# Designing a minibinder against galectin from Lipotes vexillifer

Target galectin: MAEIYKVPYRTSLANGFEVGTVMRIRGVVPKNADRFYINLLCSDEPDSEIVLHFNPRLDESSVVFNALKCGDWVLEEFGSGSAFQRGEAFDLLLIAKIKGFKVVMEDKEYHHFRYRIAAGRAFLVEVGGDVQLELVKIF

Starting binder: MSADDPDGPVTEEQVRVFLRLEGFSEAALDHYFDPDDPGPAPRAMARHEGFRERRAEVIRALRRR

Computed backbone of the complex, before any changes:
């Protein structure tokens, strides 16, 4: 059943995004999209650390992964820029593994982001920017 | 302990069936349960409301395999 999701979308995690958690996100990239993001946040505070910043950039044909640790962005990692296209739907899984997050796009491993902050410290999910959401479900 | 016990330990097989019922493809399940990239999934799933609600259905599906 399709649901209407307000963007930015936020949902709390009672026990954090601990190892074994999987989030499924289905959405559409708007025809005029510049960027959108999926953030795993430690808190709802403005200066919260970001356990994972997953940032498709249609305006740069790139996908950036990073963490915001102690007020500083760490080293950027890049996934293939072709994973997201303006006007197209996507279906991704974000899986917390023992050593890092595995991102699966359309049944294929897309990127593996090793932890810089423990996954269990992420208590809030935020999805924002230029994206239309069709499903966000966490298991 | 019986495999039917809704309060018994959550197993990997139960989680696989549950996620399949939630629409995960076999390829997605293979990534979730990839032995070369392990994640101890069953414990986290024990707390999930949808899993607990469907656990009887999950256990019945396992018995038919």
């Amino acid at each position: 059943m399709a649901e209407i999701y307000k963007v930015p979308y936020r949902t709390s995690l009672a026990n954090g995004f601990e190892v074994g958690t999987v989030m499924r996100i289905r959405g559409v990239v708007p025809k005029n999209a510049d960027r959108f993001y999926i953030n795993l946040l430690c808190s709802d505070e403005p200066d919260s650390e970001i356990v994972l910043h997953f940032n498709p950039r249609l305006d740069e044909s790139s996908v950036v992964f990073n963490a915001l640790k102690c007020g500083d962005w760490v080293l950027e990692e890049f996934g293939s820029g072709s994973a997201f296209q303006r006007g197209e739907a996507f279906d991704l899984l974000l899986i917390a593994k023992i050593k890092g997050f595995k991102v699966v796009m359309e049944d294929k491993e897309y990127h593996h982001f090793r932890y810089r902050i423990a996954a269990g410290r992420a208590f809030l999910v935020e999805v924002g920017g230029d994206v239309q959401l069709e499903l966000v479900k966490i298991f | 302990m019986s495999a039917d016990d809704p309060d018994g330990p959550v197993t990997e097989e139960q989680v696989r069936v549950f996620l399949r019922l939630e629409g995960f493809s076999e390829a997605a399940l293979d990534h979730y349960f990839d032995p070369d990239d392990p994640g101890p999934a069953p414990r986290a799933m024990a707390r999930h409301e949808g899993f607990r609600e469907r656990r009887a259905e999950v256990i019945r599906a396992l018995r038919r395999r």

All structures and outcomes here are a computer model's predictions, not laboratory measurements.

## Helices 1 and 3 and the first loop

Q: The binder's loop residue S25 hydrogen-bonds to the target's D107, while A41 in helix 3 has no steady contact. What does S25H/A41R do?

A: Predicted binding is far worse, and the variant cannot be placed reliably on the target. Both side chains grow, so either could be responsible.

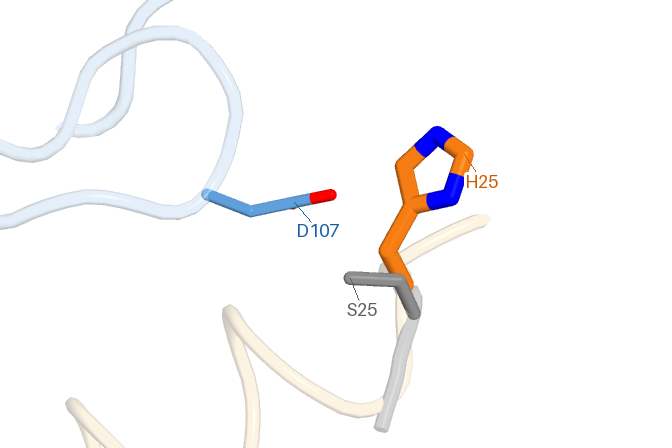
S25H beside D107, with the old side chain gray, the new one orange and target residues blue. Dashes in these pictures mark polar contacts in a single prediction; the description keeps to bonds found in a majority of the models.

Q: F18 in helix 1 rests against the target's F139. How does F18M fare?

A: It is predicted to bind far worse. Methionine still reaches F139, but the binder's H48 shifts its backbone hydrogen bond from target I138 to F139. A flexible chain may support this patch less well than a ring.

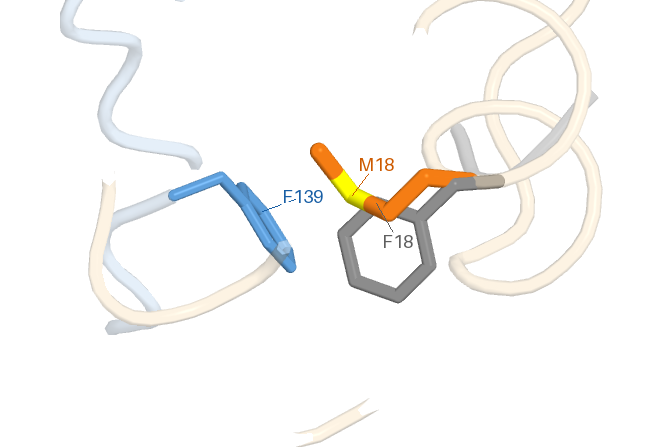
F18M and the target's F139.

Q: R47 in helix 3 touches the target's N15 and forms a salt bridge with its E18. What about R47K?

A: Predicted binding is about the same. Lysine drops N15 but keeps the salt bridge, suggesting that the charge matters most.

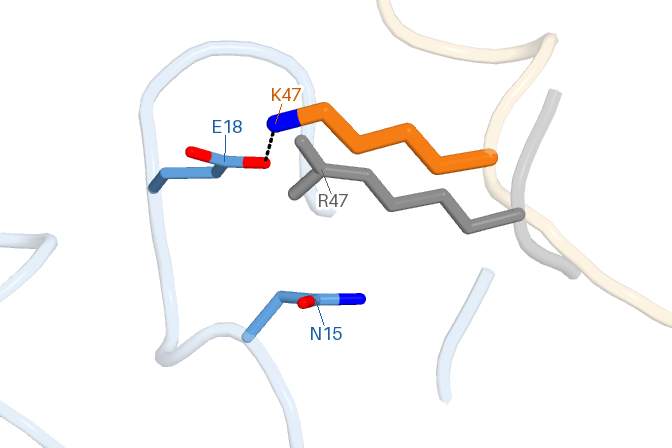
R47K with target residues N15 and E18.

Q: E22 in helix 1 pairs with the target's K137 and touches its F139; the loop's F24 lies against target V22, L93 and F139. What follows from E22K/F24K?

A: The variant is predicted to bind far worse and finds no dependable pose. Charge repulsion at K137 and a lysine in a hydrophobic patch are both plausible causes.

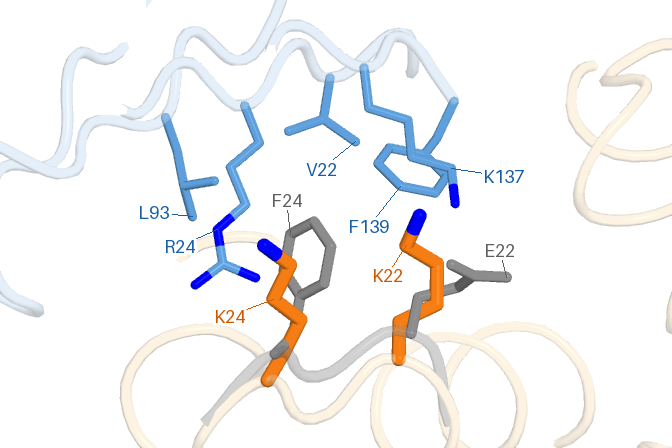
E22K/F24K laid onto the earlier pose, with target V22, R24, L93, K137 and F139.

## The contact faces of helices 2 and 3

Q: A28 in helix 2 only grazes the target's L93 and D107. What does A28E change?

A: It is predicted to bind better and becomes the current lead. Glutamate lies against L93 and forms a salt bridge with target R24, which apparently outweighs the like charge of nearby D107.

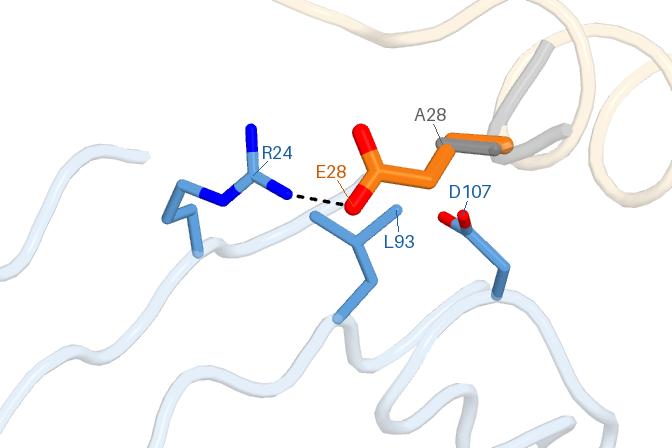
A28E with target R24, L93 and D107.

Q: H31 in helix 2 touches the target's V104, K108 and E109 and hydrogen-bonds to the backbone of its D107. How does H31Q compare?

A: There is little change in predicted binding, so H31 stays. Glutamine loses D107 and E109 but keeps V104 and K108, and a new side-chain hydrogen bond to target K102 may compensate.

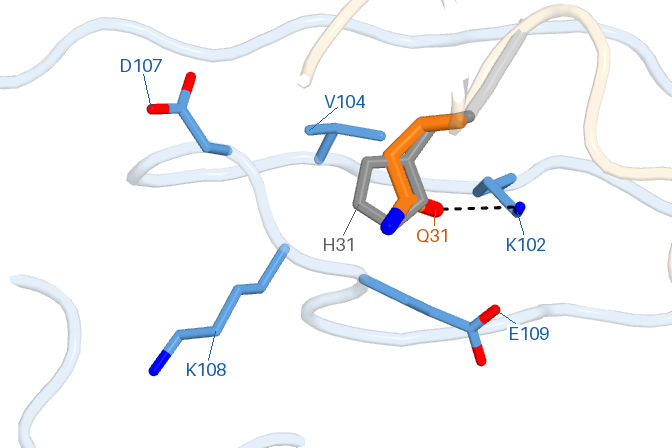
H31Q with target K102, V104, D107, K108 and E109.

Q: A44 in helix 3 just brushes the target's V19. What happens with A44N?

A: Predicted binding is better, making this the current lead. Asparagine touches target E18 and hydrogen-bonds to the backbone of V19, probably supplying a polar anchor that alanine cannot.

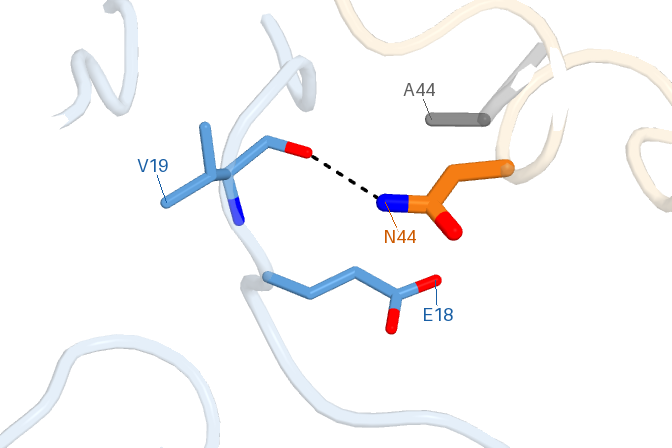
A44N with target E18 and V19.

## Charged contacts around the interface

Q: E22 forms a salt bridge with the target's K137 and touches its F139. What does E22Q do?

A: It is predicted to bind worse. Glutamine keeps F139 but offers K137 only a neutral hydrogen bond, so the charge likely matters.

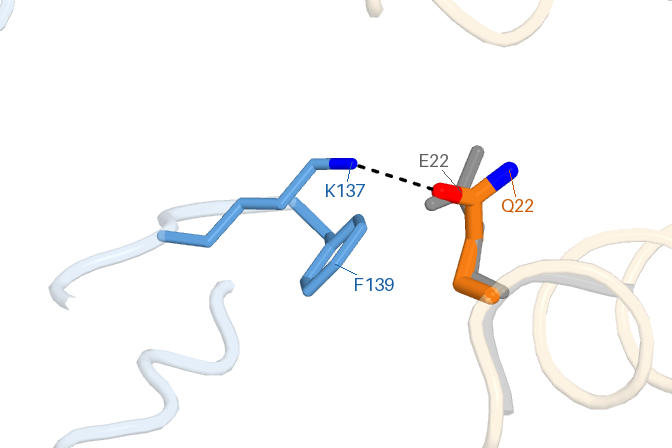
E22Q with target K137 and F139.

Q: Two loop residues contact the target: D37 meets its K97, K102 and H112, while H48 touches F139 and bonds to the I138 backbone. How does D37E/H48D fare?

A: Predicted binding is far worse, with no reliable placement. One mutation lengthens an acid and the other puts a negative charge beside F139; their effects cannot be separated.

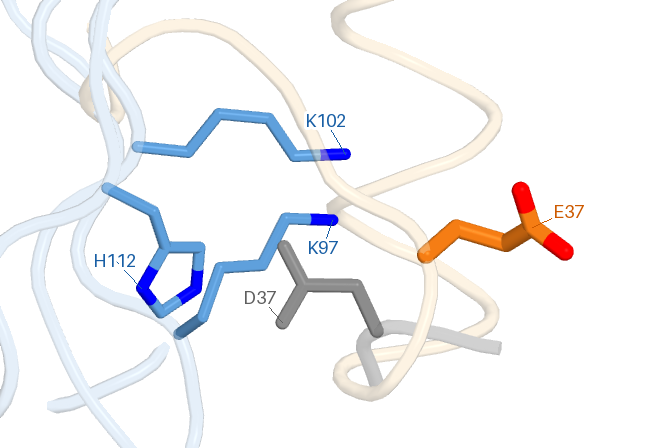
D37E laid onto the earlier pose, with target K97, K102 and H112.

Q: R47 in the current lead pairs with the target's E18. What about R47H?

A: This variant is predicted to bind worse. Histidine, shorter and mostly neutral, holds no steady contact. Since lysine is tolerated, the position seems to need a long, positive side chain.

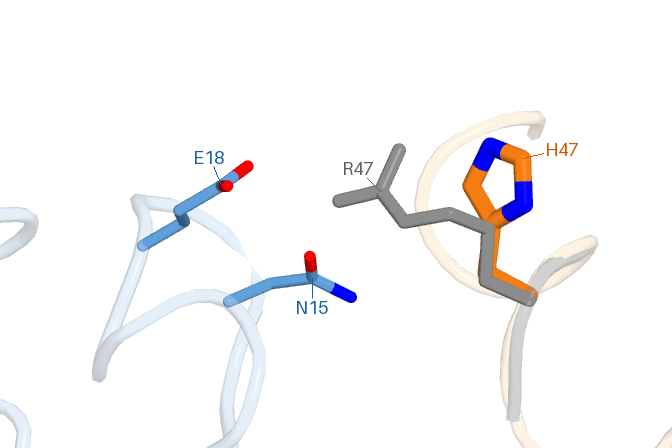
R47H with target N15 and E18.

Q: E22 and D37 form salt bridges with the target's K137 and K102, respectively. What comes of E22N/D37M?

A: Predicted binding is worse. N22 hydrogen-bonds to K137, while M37 lies against target G20 and K97. Both salt bridges disappear, and although the loss at 22 echoes E22Q, either mutation could contribute.

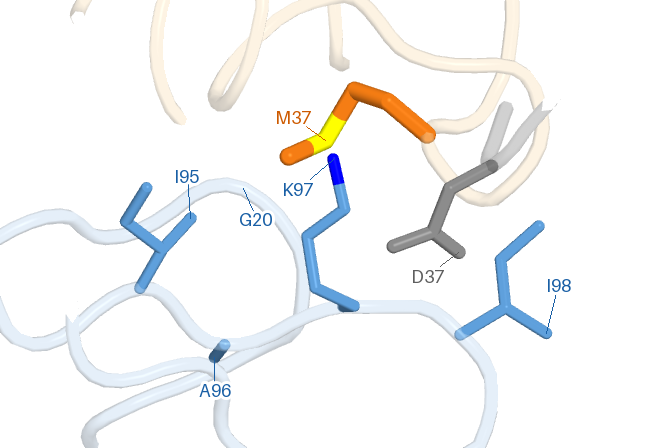
D37M with target G20, I95, A96, K97 and I98, the old binder laid onto the new pose.

## The central surface and its neighboring loops

Q: L19 in helix 1 sits against the target's F139. What does L19M do?

A: It is predicted to bind worse. Methionine makes no lasting contact, so leucine's branched shape probably fits better.

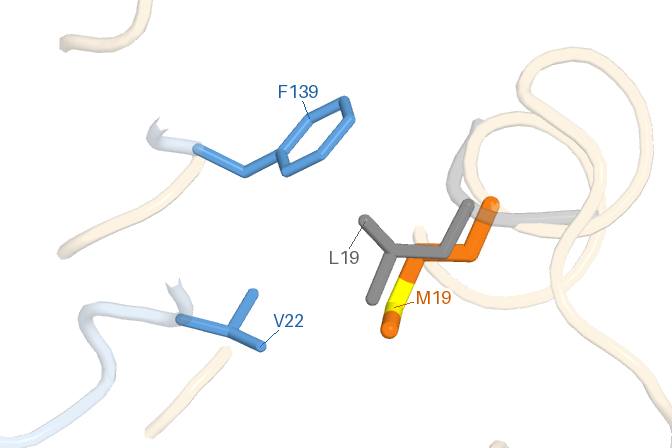
L19M with target V22 and F139.

Q: Y32 in helix 2 covers the target's G20, V22 and I95 and hydrogen-bonds to the G20 backbone. How does Y32F compare?

A: Predicted binding is far worse. The ring keeps V22 and I95, but the G20 contact vanishes, and the binder's N44 loses its hold on target E18 and V19. The hydroxyl appears to anchor this region.

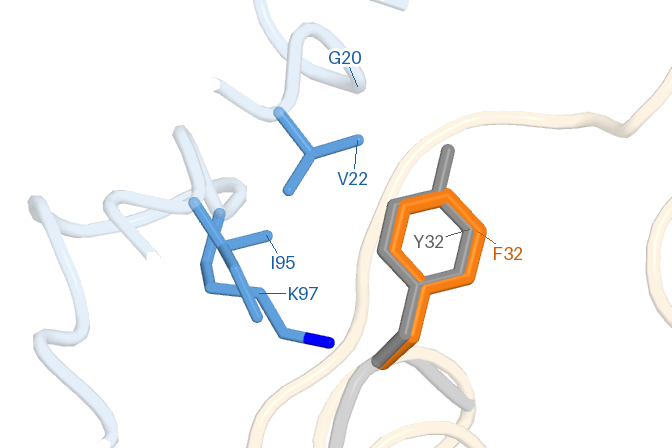
Y32F with target G20, V22, I95 and K97.

Q: E28 pairs with the target's R24, and the loop's D34 with its K102. What happens with E28Q/D34N?

A: The variant is predicted to bind far worse. Q28 retains only target L93, and N34 scarcely reaches target K97 and K102. Losing the salt bridges is the likely cause, though each one's share is unknown.

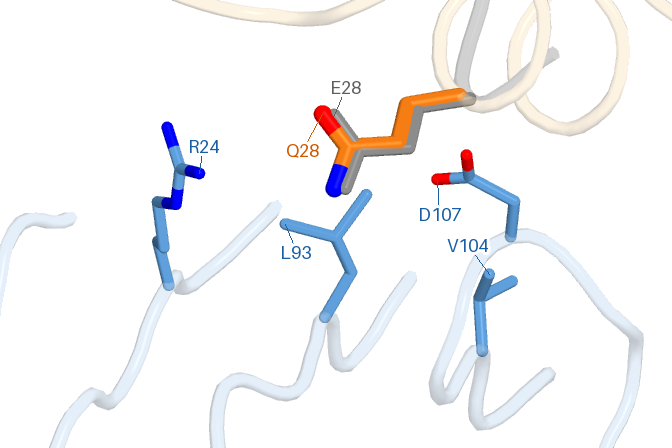
E28Q with target R24, L93, V104 and D107.

Q: E28 reaches the target's R24 while touching its L93 and lying near its D107. What about E28D?

A: Predicted binding is far worse. Aspartate keeps L93 and stays near D107 but loses the salt bridge. It seems too short, paying for the repulsion without the attraction.

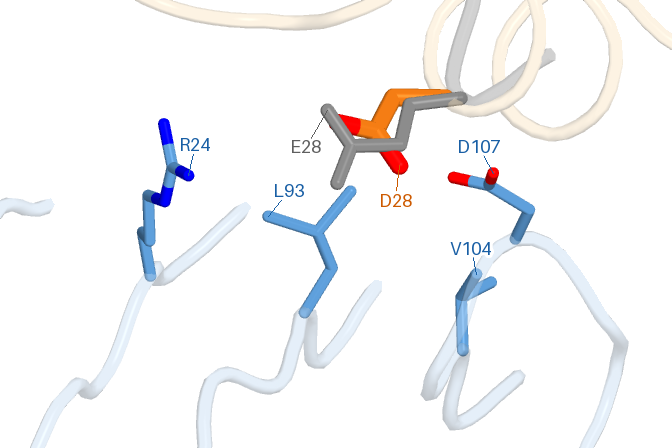
E28D with target R24, L93, V104 and D107.

Q: The loop's F33 only skims the target's K97, and P40 in helix 3 now only skims its G20. How does F33I/P40V fare?

A: It is predicted to bind better and becomes the current lead. V40 settles against target V19 and I98, I33 has no steady contact, and the binder's D34 moves from target K102 to K97. Valine's hydrophobic fit may help, but neither mutation is tested alone.

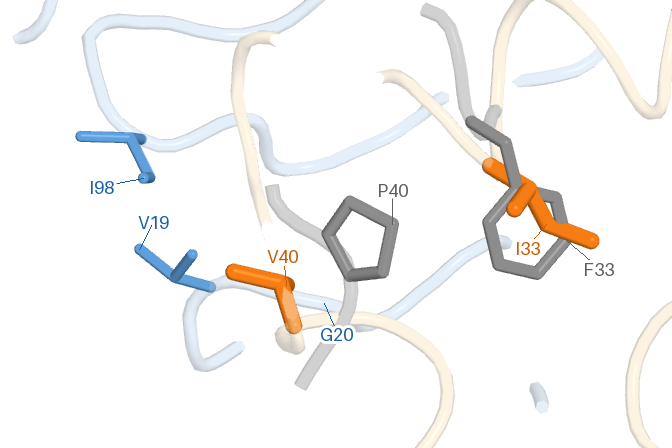
F33I/P40V with target V19, G20 and I98.

## Around the target's F139

Q: F18 still leans on the target's F139. What does F18A do?

A: It is predicted to bind far worse. Alanine has no steady contact, presumably leaving a gap where the ring was.

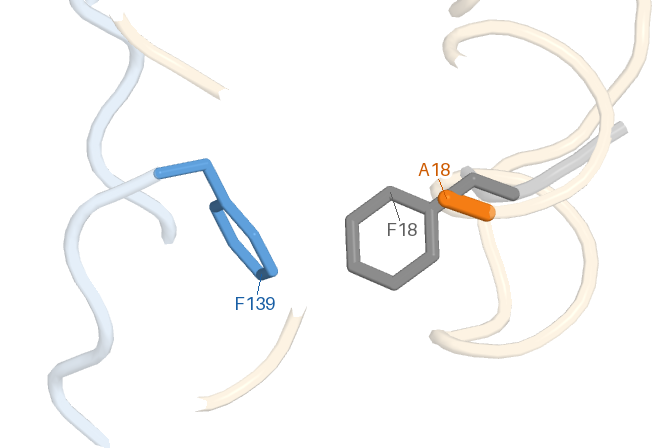
F18A and the target's F139.

Q: With F18 against the target's F139, how does F18L compare?

A: Again, predicted binding is far worse, and leucine makes no steady contact. Alongside methionine and alanine, this suggests that the aromatic ring matters beyond simple hydrophobicity.

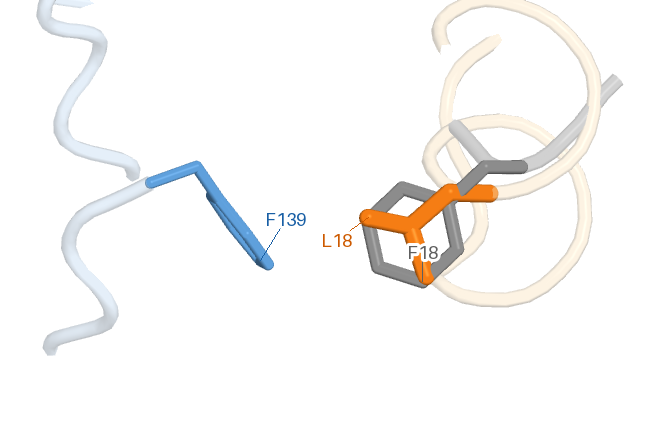
F18L and the target's F139.

Q: M45 in helix 3 now makes only faint contact with the target's F139. What follows from M45W?

A: Predicted binding is far worse. Tryptophan does contact F139, while the binder's D34 swaps target K97 for K102 and its H31 loses a hydrogen bond to K102. The bulky ring may shift the binder, but the contacts do not clearly explain so large a drop.

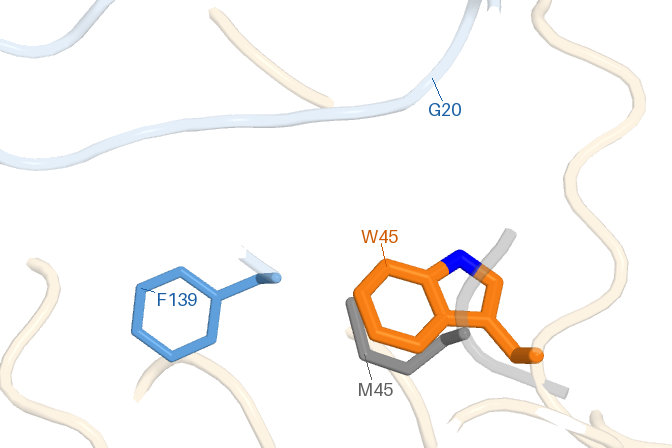
M45W with target G20 and F139.

## What this target wants from a binder

The best design carries A28E/F33I/P40V/A44N. It has a confidently modelled interface and is predicted to bind far better than the start.

Final binder: MSADDPDGPVTEEQVRVFLRLEGFSEAELDHYIDPDDPGVAPRNMARHEGFRERRAEVIRALRRR

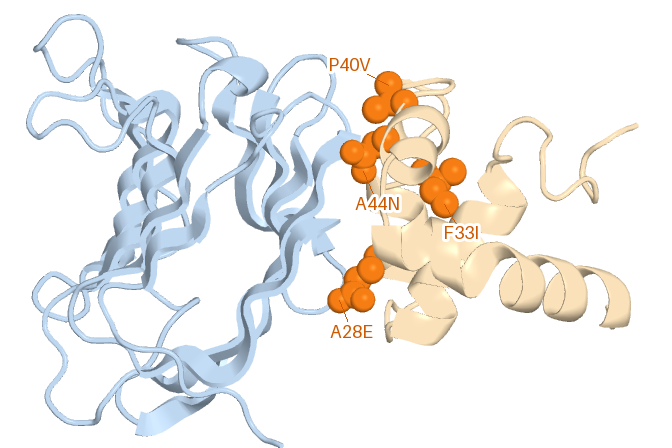
The final complex, with the target pale blue, the binder pale orange and side chains that differ from the start as orange spheres.

The predictions favor a close-fitting hydrophobic cluster around the target's F139, with aromatic F18 and branched L19. The binder's F24 and H48 also touch F139, though they are only changed in pairs. Nearby, Y32 is favored for both covering target V22 and I95 and bonding to the G20 backbone. Helix 3 contributes V40 against target V19 and I98, and polar N44, which in the final model bonds to the backbones of target G20 and F139.

Around these, the predictions favor complementary charges with enough reach: E22 for target K137, E28 for target R24, and arginine or lysine at 47 for target E18. The binder's D34 and D37 end up paired with target K97, and position 31 accepts histidine or glutamine.

They argue against neutralizing the salt bridges, shortening E28, removing the Y32 hydroxyl, replacing F18 or L19 with the other nonpolar residues tried, and placing tryptophan at 45.